Designing an antibody Fv against a Bacteroidota ABM domain-containing protein

The target, an ABM domain-containing protein from Bacteroidota, is represented by this sequence: MFVRIVKMSFHPEKIEAFLFNFNEKKEFIRKSAGCRLLELYRDKTNPSIFFTYSYWDTEQDLENYRNSDLFKGVWAKTKVLFNDKPQAWSLDKLTSLP

The starting binder is an antibody Fv, with heavy and light variable domains: VH: QVQLVQSGAEVKKPGASVKVSCKASGYTFTDYIINWMRQAPGQGLEWMGWIDPGYSITTYADKFQGRVTFTLDTSISTAYMELSRLRSDDTAVYYCARDAEDKDITGVGFGIWGQGTLVTVSS VL: DVVMTQSPLSLPVTLGQPASISCRSSQSVLDVERLNFLHWYLQKPGQSPQLLIYLASSRASGVPDRFSGSGSGTDFTLKISRVEAEDVGVYYCMQQDVYPWTFGQGTKLEIK

Folding the sequences together gives this model.
């Protein structure tokens, strides 16, 4: 199991479209094989910056999701709303405290 | 059947404006972005921008910012492109296009195109 | 702006033979989710453009399997395994990664 983080930044006038699109698809994304968690975060200081935080069982599960029509559609609709290039990380969880 | 039908050819003088219509049918108009492109005679394609009928939000290519305006009439499923302060080098065929067909991924590429509208700008 | 450079600009082909068209972008169109936002269109004489290939390698609906796309990052290729008379026209690549979205200058395919 590893963590996937995606940072996104939007034009202010396009944030509502992003949130609607994400909310429409979030449960389908969460049900993807190997996905164990899906959360959306917004920066407290800059309201145009968002992060998705997700758990995946294996890198292959994430790759299978990326090749799916679900992901390609969600990402393409989201990408047109960006005001800056996104960043993404696949992370090992080194420590977890309850 | 999904289609986009554009308004007819126009002849304009330099300094005028032109407004091209793009009427959608066969699908839910507010679900898909409409892109605008142009093609000067014997030349390649140039993207001008898009409008989202669902949120009434736009993106214009920097080259056209300040001269182009995209609008909608959702009651008749129609998008409009207006280009002002026309010059002779604005002579082109103007196209509207929607993202891909039902089976293809939405938001990726332009799968449905209008027939094109020739705008001629001459003295 | 991202410059899309096609090669060749003119492509005379014998009917039934293969054809190959190159498209090079001035910067990578592979995004952080490893999708290449690169598409191919055909404009037949007197017609509107039609989508052939999206995301570098996926065929659009109704496109024959003799058309295939490949490549990643900056270098892309459209191949036609056996050219037919109906394949005549101008082929364009387009990037949809970074605004403004830009097209290549076109490759005119003709039967010789």
């Amino acid at each position: 199991m590893f963590v996937r983080i995606v940072k996104m930044s939007f034009h202010p006038e396009k944030i509502e479209a992003f949130l609607f699109n994400f909310n429409e698809k979030k449960e389908f994304i969460r049900k993807s094989a190997g996905c164990r968690l899906l959360e959306l975060y917004r920066d407290k200081t800059n309201p145009s910056i968002f992060f998705t935080y997700s758990y995946w069982d294996t890198e292959q599960d994430l790759e299978n999701y990326r090749n799916s029509d679900l992901f390609k559609g969600v990402w393409a609709k989201t990408k047109v709303l960006f005001n800056d290039k996104p960043q993404a990380w696949s992370l090992d969880k080194l420590t977890s405290l309850p | 059947q999904v289609q986009l039908v554009q308004s007819g050819a126009e002849v304009k003088k330099p300094g005028a404006s032109v407004k091209v219509s793009c009427k959608a049918s066969g699908y839910t108009f507010t679900d898909y972005i409409i892109n605008w492109m142009r093609q000067a005679p014997g030349q390649g394609l140039e993207w001008m921008g898009w409008i989202d009928p669902g949120y009434s939000i736009t993106t214009y290519a920097d080259k056209f910012q300040g001269r182009v305006t995209f609008t909608l009439d959702t009651s008749i499923s129609t998008a409009y492109m207006e280009l002002s302060r026309l010059r002779s080098d604005d002579t082109a065929v103007y196209y509207c296009a929607r993202d891909a067909e039902d089976k293809d991924i939405t938001g990726v590429g332009f799968g449905i195109w209008g027939q094109g509208t020739l705008v001629t700008v001459s003295s | 702006d991202v410059v899309m450079t096609q090669s060749p600009l003119s492509l005379p082909v014998t009917l039934g033979q293969p054809a190959s068209i190159s498209c090079r972008s001035s910067q990578s169109v592979l995004d952080v989710e490893r999708l290449n936002f690169l598409h191919w269109y055909l404009q037949k004489p007197g017609q509107s453009p039609q989508l052939l290939i999206y995301l570098a390698s996926s065929r659009a609906s109704g496109v024959p399997d003799r058309f295939s796309g490949s490549g990643s990052g900056t270098d892309f290729t459209l191949k036609i395994s056996r050219v037919e008379a109906e394949d005549v026209g101008v082929y364009y690549c387009m990037q949809q990664d970074v605004y403004p979205w830009t097209f290549g200058q076109g490759t005119k395919l003709e039967i010789k």

The site is mostly helical and rich in positive charge, from target residues such as Arg4, Lys14, Arg66, Lys72, Lys77 and Lys79. Among them lie the hydrophobic side chains of Phe20, Phe71, Trp75 and Val80. Below, binder residues are marked heavy or light, and unmarked residues belong to the target. Numbering runs sequentially along each chain, not by an antibody scheme. All structures and effects on binding are computed estimates, and none has been tested experimentally.

1. Do you think heavy I33V leaves the target bound more firmly than the starting design does? No, the predicted hold is less firm. Heavy Ile33, in CDR-H1, only grazes Val80, and valine, one carbon smaller, keeps no steady contact with the target. Shortening a side chain already at the limit of its reach probably leaves a gap. The starting design remains the current lead.

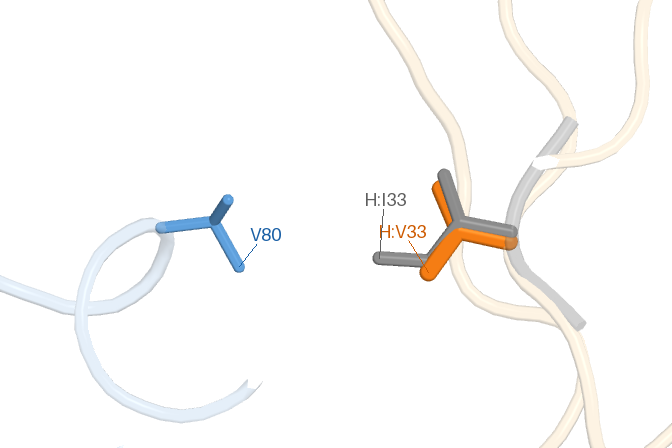
Heavy I33V is shown with target Val80, with the old side chain in gray, the new one in orange and the target in blue. Only one of the repeated predictions is pictured each time, with dashes for its possible hydrogen bonds; a bond that most other predictions lack is treated as absent in the text.

2. Might the heavy W50T variant be expected to bind more poorly than the current lead? Yes, poorer binding is expected. Heavy Trp50, in CDR-H2, lies against Lys14 and Val80, and threonine holds neither. Although heavy Ile33 now packs against Val80, light Trp101 loses that contact, and heavy Thr58 loses its backbone hydrogen bond to Lys14. The broad indole ring seems both to cover the target and to support its neighbors, and the edit is dropped.

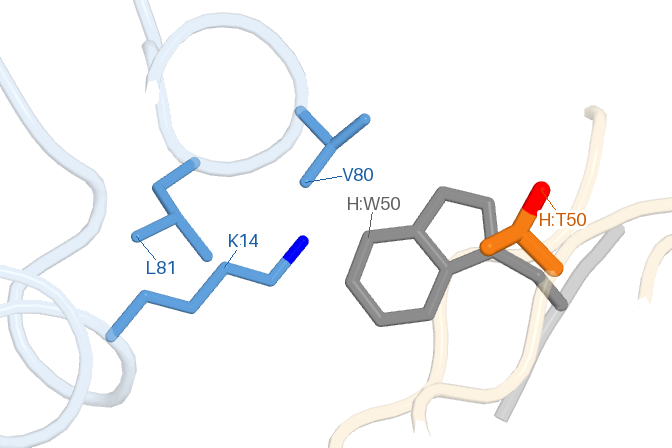
Heavy W50T is shown with target Lys14, Val80 and Leu81.

3. Is the variant with light E33D, L35P and Q96E a stronger binder than the current lead? No, it is predicted to be far weaker. In the lead's CDR-L1, light Glu33 forms salt bridges with Arg4 and Arg66 and rests on Phe71 and Trp75, while light Leu35 meets Phe71 and Lys72. Light Gln96, in CDR-L3, just brushes Lys79. The variant cannot be placed reliably on the target, so its contacts are unknown. Aspartate may fall short of the arginines, or proline may distort the loop, but no single edit can be blamed. None is kept.

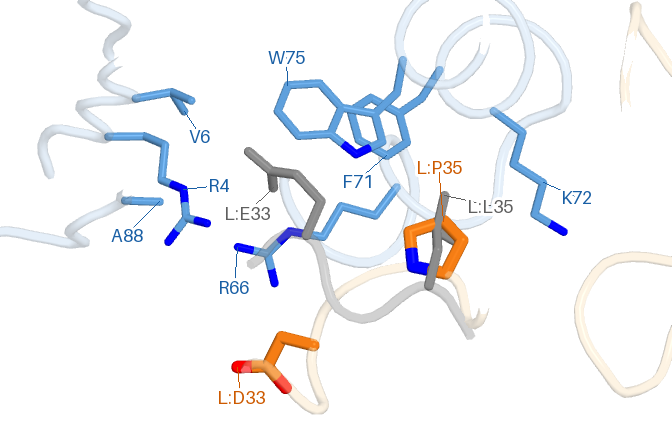
Light E33D and L35P are laid onto the earlier design's pose, with target Arg4, Val6, Arg66, Phe71, Lys72, Trp75 and Ala88.

4. Would you expect heavy I33M, heavy V108P and light S58K to help the binder engage the target? Yes, together they are predicted to help. Heavy Met33 packs against Val80, which isoleucine hardly reaches. In CDR-H3, heavy Pro108 settles on Ala76, where valine only skims Lys72 and Ala76. These closer fits may outweigh the apparent costs: light Lys58, in CDR-L2, puts a positive charge near Lys72, and heavy Ile105 loses its contact with that lysine. The credit cannot be divided, and all three edits pass into the new lead.

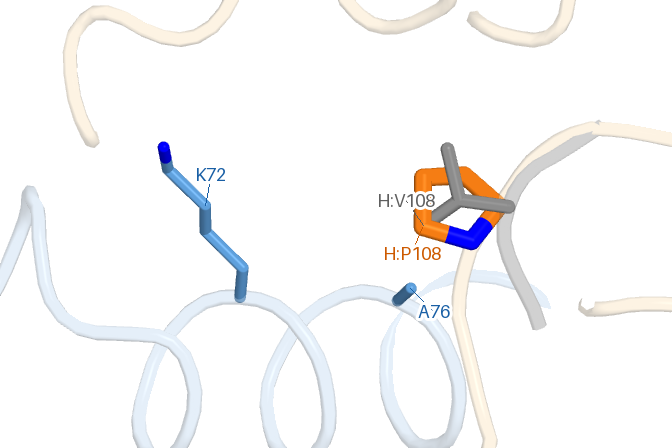
Heavy V108P is shown with target Lys72 and Ala76.

5. Do light L55I, D97E and Y99I compromise recognition of the target? Yes, predicted recognition is severely compromised. In the current lead, light Leu55 of CDR-L2 rests against Lys72. In CDR-L3, light Asp97 pairs with Lys79, and light Tyr99 packs against Val80 while hydrogen bonding to its backbone. Isoleucine has no hydroxyl to make that bond, which is one possible cause, but no dependable model of the complex emerges to show what changes. The lead stands.

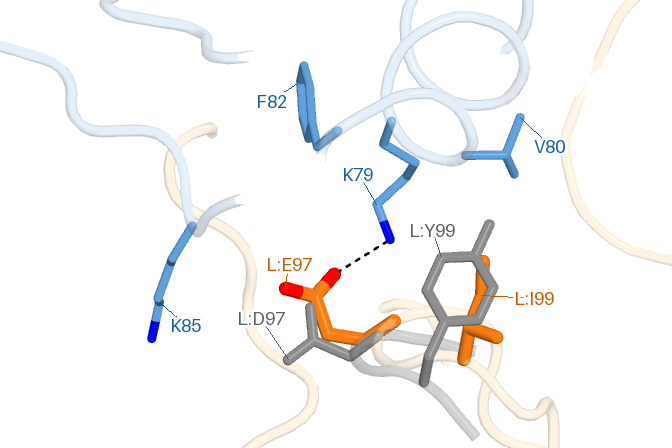
Light D97E and Y99I are shown with target Lys79, Val80, Phe82 and Lys85.

6. Does the variant with light D31I, R34G and L55G weaken or strengthen the association? It greatly weakens the modeled association. Light Asp31, in CDR-L1, packs against and hydrogen bonds to Trp75 and forms a salt bridge with Lys79. The variant sits differently on the target, with light Ile31 against Ala17 and Phe20. Neither glycine keeps a steady contact, so the salt bridge from light Arg34 to Glu63 is gone, as is the packing of light Leu55 on Lys72. Removing the arginine's like charge near Arg66 apparently does not compensate, and the edits are discarded.

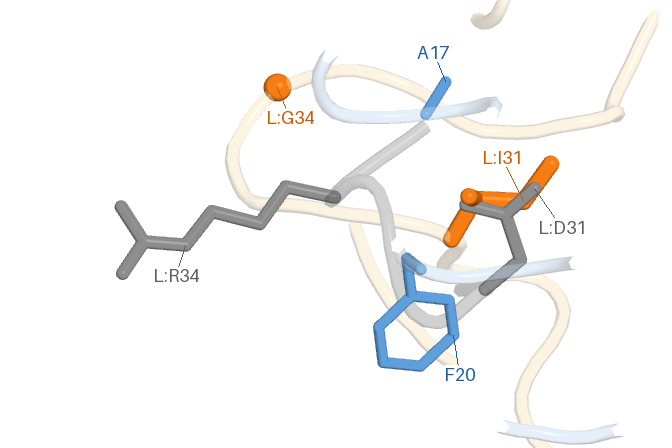
Light D31I and R34G are shown with target Ala17 and Phe20, with the old binder laid onto the new pose.

7. What is your guess: does light F37L leave the target bound more firmly than the current lead does? No, the computed hold is much less firm. Light Phe37, in CDR-L1, spans Trp75, Ala76 and Lys79, whereas leucine reaches only Lys79. Light Leu35 also loses Phe71 and light Leu55 loses Lys72, though light Asp97 gains a salt bridge with Lys85. Being hydrophobic seems insufficient here without the breadth of a flat ring. Phenylalanine stays.

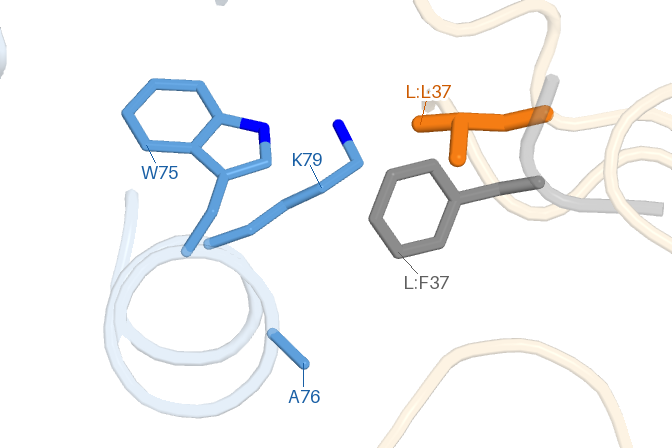
Light F37L is shown with target Trp75, Ala76 and Lys79.

8. Might the variant with heavy D52W, T106V and G107F bind more poorly? No, it is expected to bind better. Heavy Asp52, in CDR-H2, has no steady partner, but tryptophan there reaches Asn21, Lys77 and Leu81. In CDR-H3, heavy Val106 gives up threonine's packing on Lys77 and only grazes Gly73, while heavy Phe107 trades glycine's faint touch on Ala76 for packing against Asp69. Heavy Ile57 also picks up Glu13, and heavy Ile105 picks up Asp69. The large rings plausibly bury more surface, though neither is tested alone. This variant becomes the current lead.

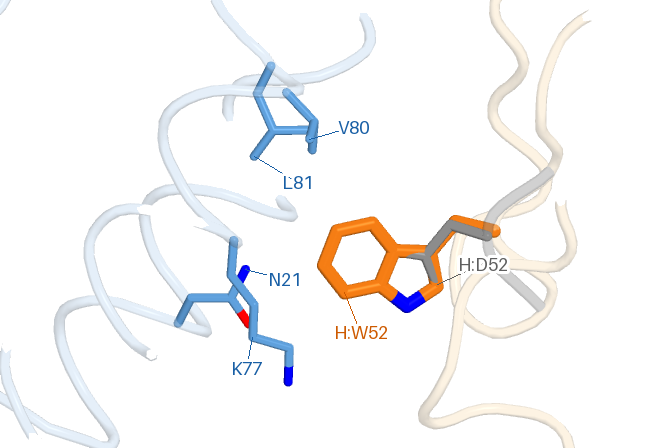
Heavy D52W is shown with target Asn21, Lys77, Val80 and Leu81.

9. Is the variant with heavy D31S, light V32K and light D97E a stronger binder than the current lead? No, it is predicted to be weaker. Light Val32, in CDR-L1, nestles against Trp75, Pro86, Gln87 and Ala88 and makes a backbone hydrogen bond to Arg4. Lysine there meets only Lys85 and Pro86, and its charge may suit this basic surface poorly. Light Glu97 keeps the salt bridge to Lys79 but not the packing, and heavy Ser31, in CDR-H1, gains a backbone hydrogen bond to Lys77. Other contacts come and go, leaving the cause uncertain. The lead is unchanged.

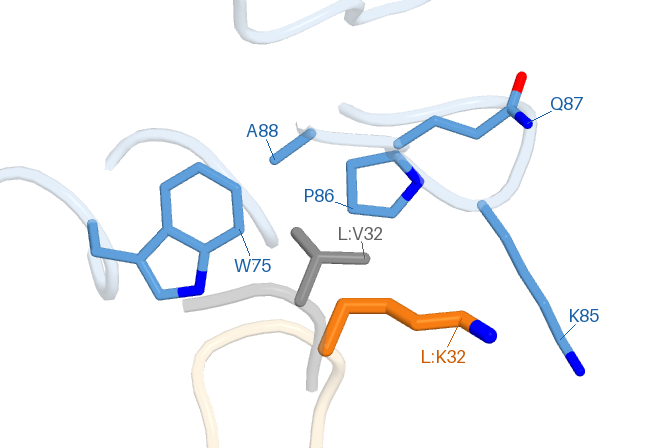
Light V32K is shown with target Trp75, Lys85, Pro86, Gln87 and Ala88.

10. Would you expect light F37M to help the binder engage the target? No, it is predicted to hinder engagement. Like leucine, methionine keeps Lys79 but loses Trp75 and Ala76, and added packing of light Asp31 against Lys79 does not appear to make up for it. A flexible chain seems to be another poor substitute for the ring, so light Phe37 is retained.

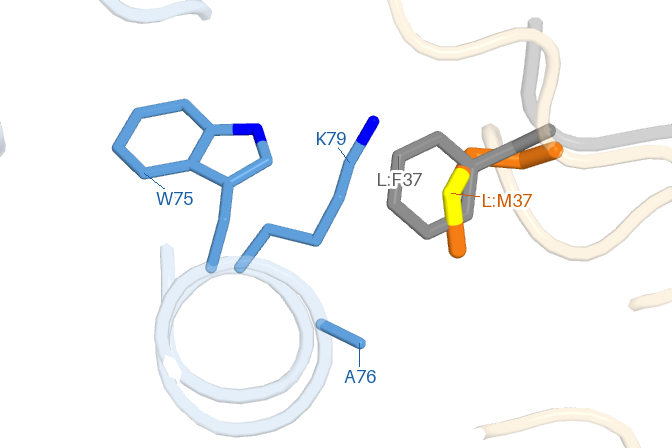
Light F37M is shown with target Trp75, Ala76 and Lys79.

11. Does light L55F compromise recognition of the target? No, predicted recognition improves. Both leucine and phenylalanine lie against Lys72, though a ring may offer the lysine a broader face. Elsewhere, heavy Tyr55 gains a hydrogen bond to Asn21, heavy Asp99 a salt bridge with Lys77, and heavy Pro108 a contact with Val80. Meanwhile heavy Tyr55 loses Glu16, heavy Ile57 loses Glu13 and heavy Phe107 loses Asp69. The gain belongs to this one edit, although it may act partly through a resettling of the interface. It joins the current lead.

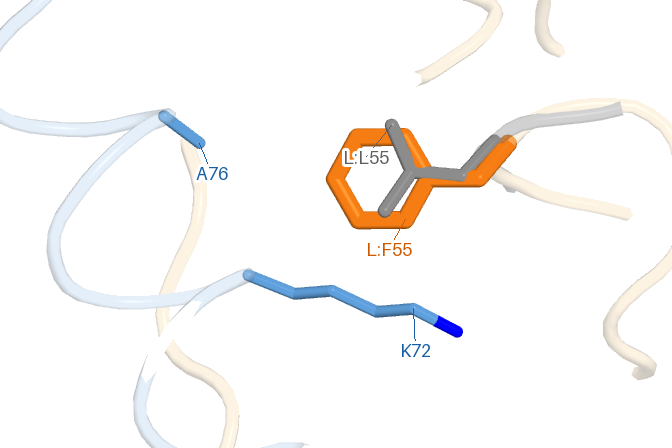
Light L55F is shown with target Lys72 and Ala76.

12. Does the variant with heavy Y55L, heavy D99W and light D31Q weaken or strengthen the association? It sharply weakens the computed association. In the lead, heavy Tyr55 of CDR-H2 covers Ala17 and Phe20 and hydrogen bonds to Asn21. Heavy Asp99 of CDR-H3 pairs with Lys77, and light Asp31 with Lys79. Losing both acids and a ring could plausibly cost a lot, but the variant's placement is too uncertain to confirm this. The edits are left behind.

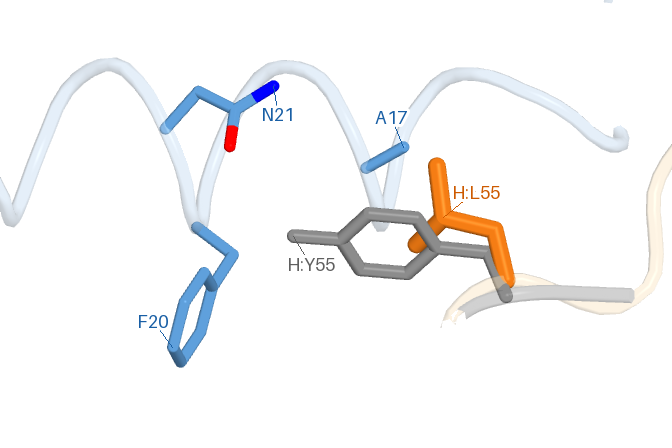
Heavy Y55L is laid onto the earlier design's pose, with target Ala17, Phe20 and Asn21.

13. In your view, do heavy Y32D, light D31V and light Y99V leave the target bound more firmly? No, it is predicted to be held far less firmly than by the current lead. Heavy Tyr32, in CDR-H1, hardly reaches Lys77, whereas light Asp31 bonds to Trp75 and Lys79, and light Tyr99 to the backbone of Val80. Valine side chains cannot supply those polar bonds. With no trustworthy pose for the variant, that explanation remains an inference. The lead stays.

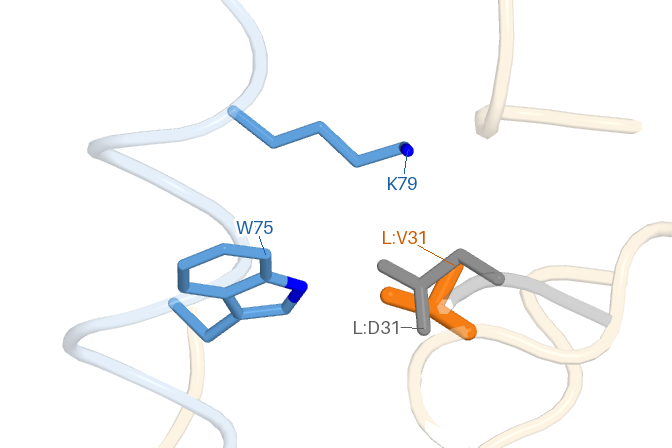
Light D31V is laid onto the earlier design's pose, with target Trp75 and Lys79.

14. Might the variant with heavy D104H, light E33Y and light F37E bind more poorly? Yes, poorer binding is expected. Light Tyr33 packs against Val6, Phe71 and Trp75 but forfeits the salt bridges to Arg4 and Arg66. Light Glu37 gains a salt bridge with Lys79 yet loses Trp75 and Ala76, as the other replacements there do. Heavy His104, in CDR-H3, loses aspartate's marginal contact with Asp69. The losses seem to outweigh the gains, including new contacts from neighboring CDR-L1 residues, and nothing is carried forward.

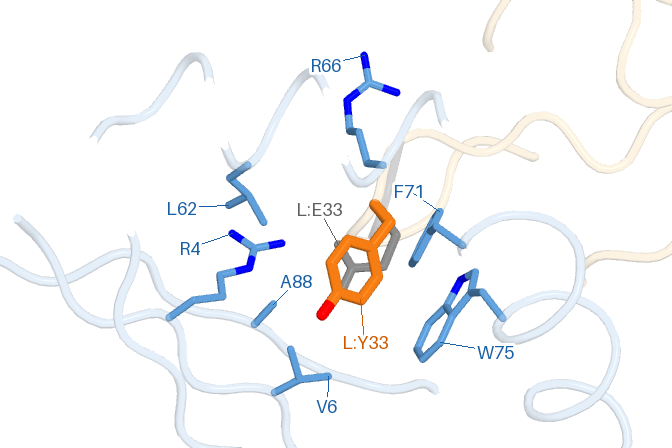
Light E33Y is shown with target Arg4, Val6, Leu62, Arg66, Phe71, Trp75 and Ala88.

15. Is the heavy D31Y variant a stronger binder than the current lead? No, it is predicted to be about equivalent. Aspartate and tyrosine alike only brush Lys77, suggesting that this position is too peripheral for its chemistry to matter much. The lead keeps heavy Asp31.

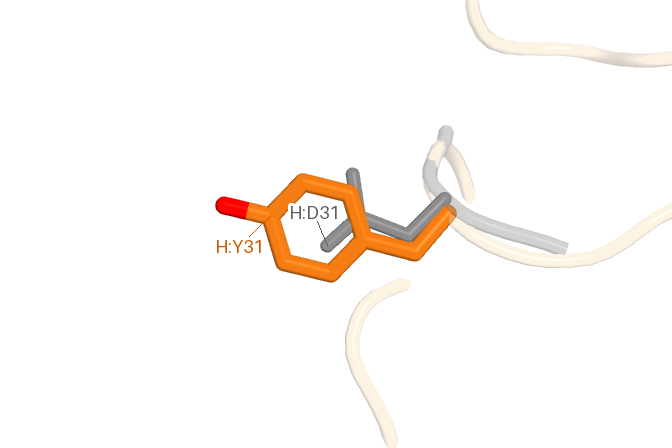
Heavy D31Y is shown, with no target residue close enough to be drawn.

The best design overall is variant 11, which is predicted to bind far better than the start. It carries heavy I33M, D52W, T106V, G107F and V108P, with light L55F and S58K.

Its sequence is: VH: QVQLVQSGAEVKKPGASVKVSCKASGYTFTDYMINWMRQAPGQGLEWMGWIWPGYSITTYADKFQGRVTFTLDTSISTAYMELSRLRSDDTAVYYCARDAEDKDIVFPGFGIWGQGTLVTVSS VL: DVVMTQSPLSLPVTLGQPASISCRSSQSVLDVERLNFLHWYLQKPGQSPQLLIYFASKRASGVPDRFSGSGSGTDFTLKISRVEAEDVGVYYCMQQDVYPWTFGQGTKLEIK

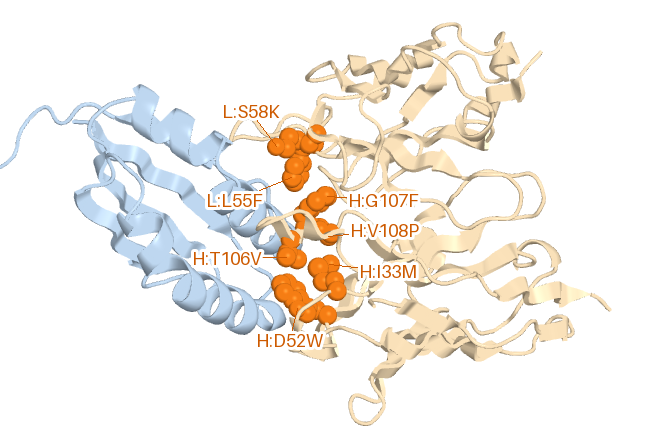
The whole final complex is shown with the target in pale blue, the binder in pale orange and the side chains that differ from the start as orange spheres.

Against this target, the predictions favor broad aromatic side chains laid over the helices. Single edits give the clearest support: heavy Trp50 on Lys14 and Val80, light Phe37 across Trp75, Ala76 and Lys79, and light Phe55 against Lys72. Grouped edits also suggest fuller hydrophobic packing from Ala76 to Leu81, as supplied by heavy Met33, Trp52 and Pro108.

The favored design also meets the target's positive charges with acids: light Glu33 for Arg4 and Arg66, light Asp31 and Asp97 for Lys79, and heavy Asp99 for Lys77. Light Tyr99 and heavy Tyr55 combine packing with hydrogen bonds, and light Val32 fits compactly from Pro86 to Ala88. These positions change only alongside others, so their individual weight is less certain.

The predictions argue against shrinking the side chains around Val80, replacing the ring of light Phe37, or stripping acids from CDR-L1, and they show no benefit from added bulk at the peripheral heavy Asp31.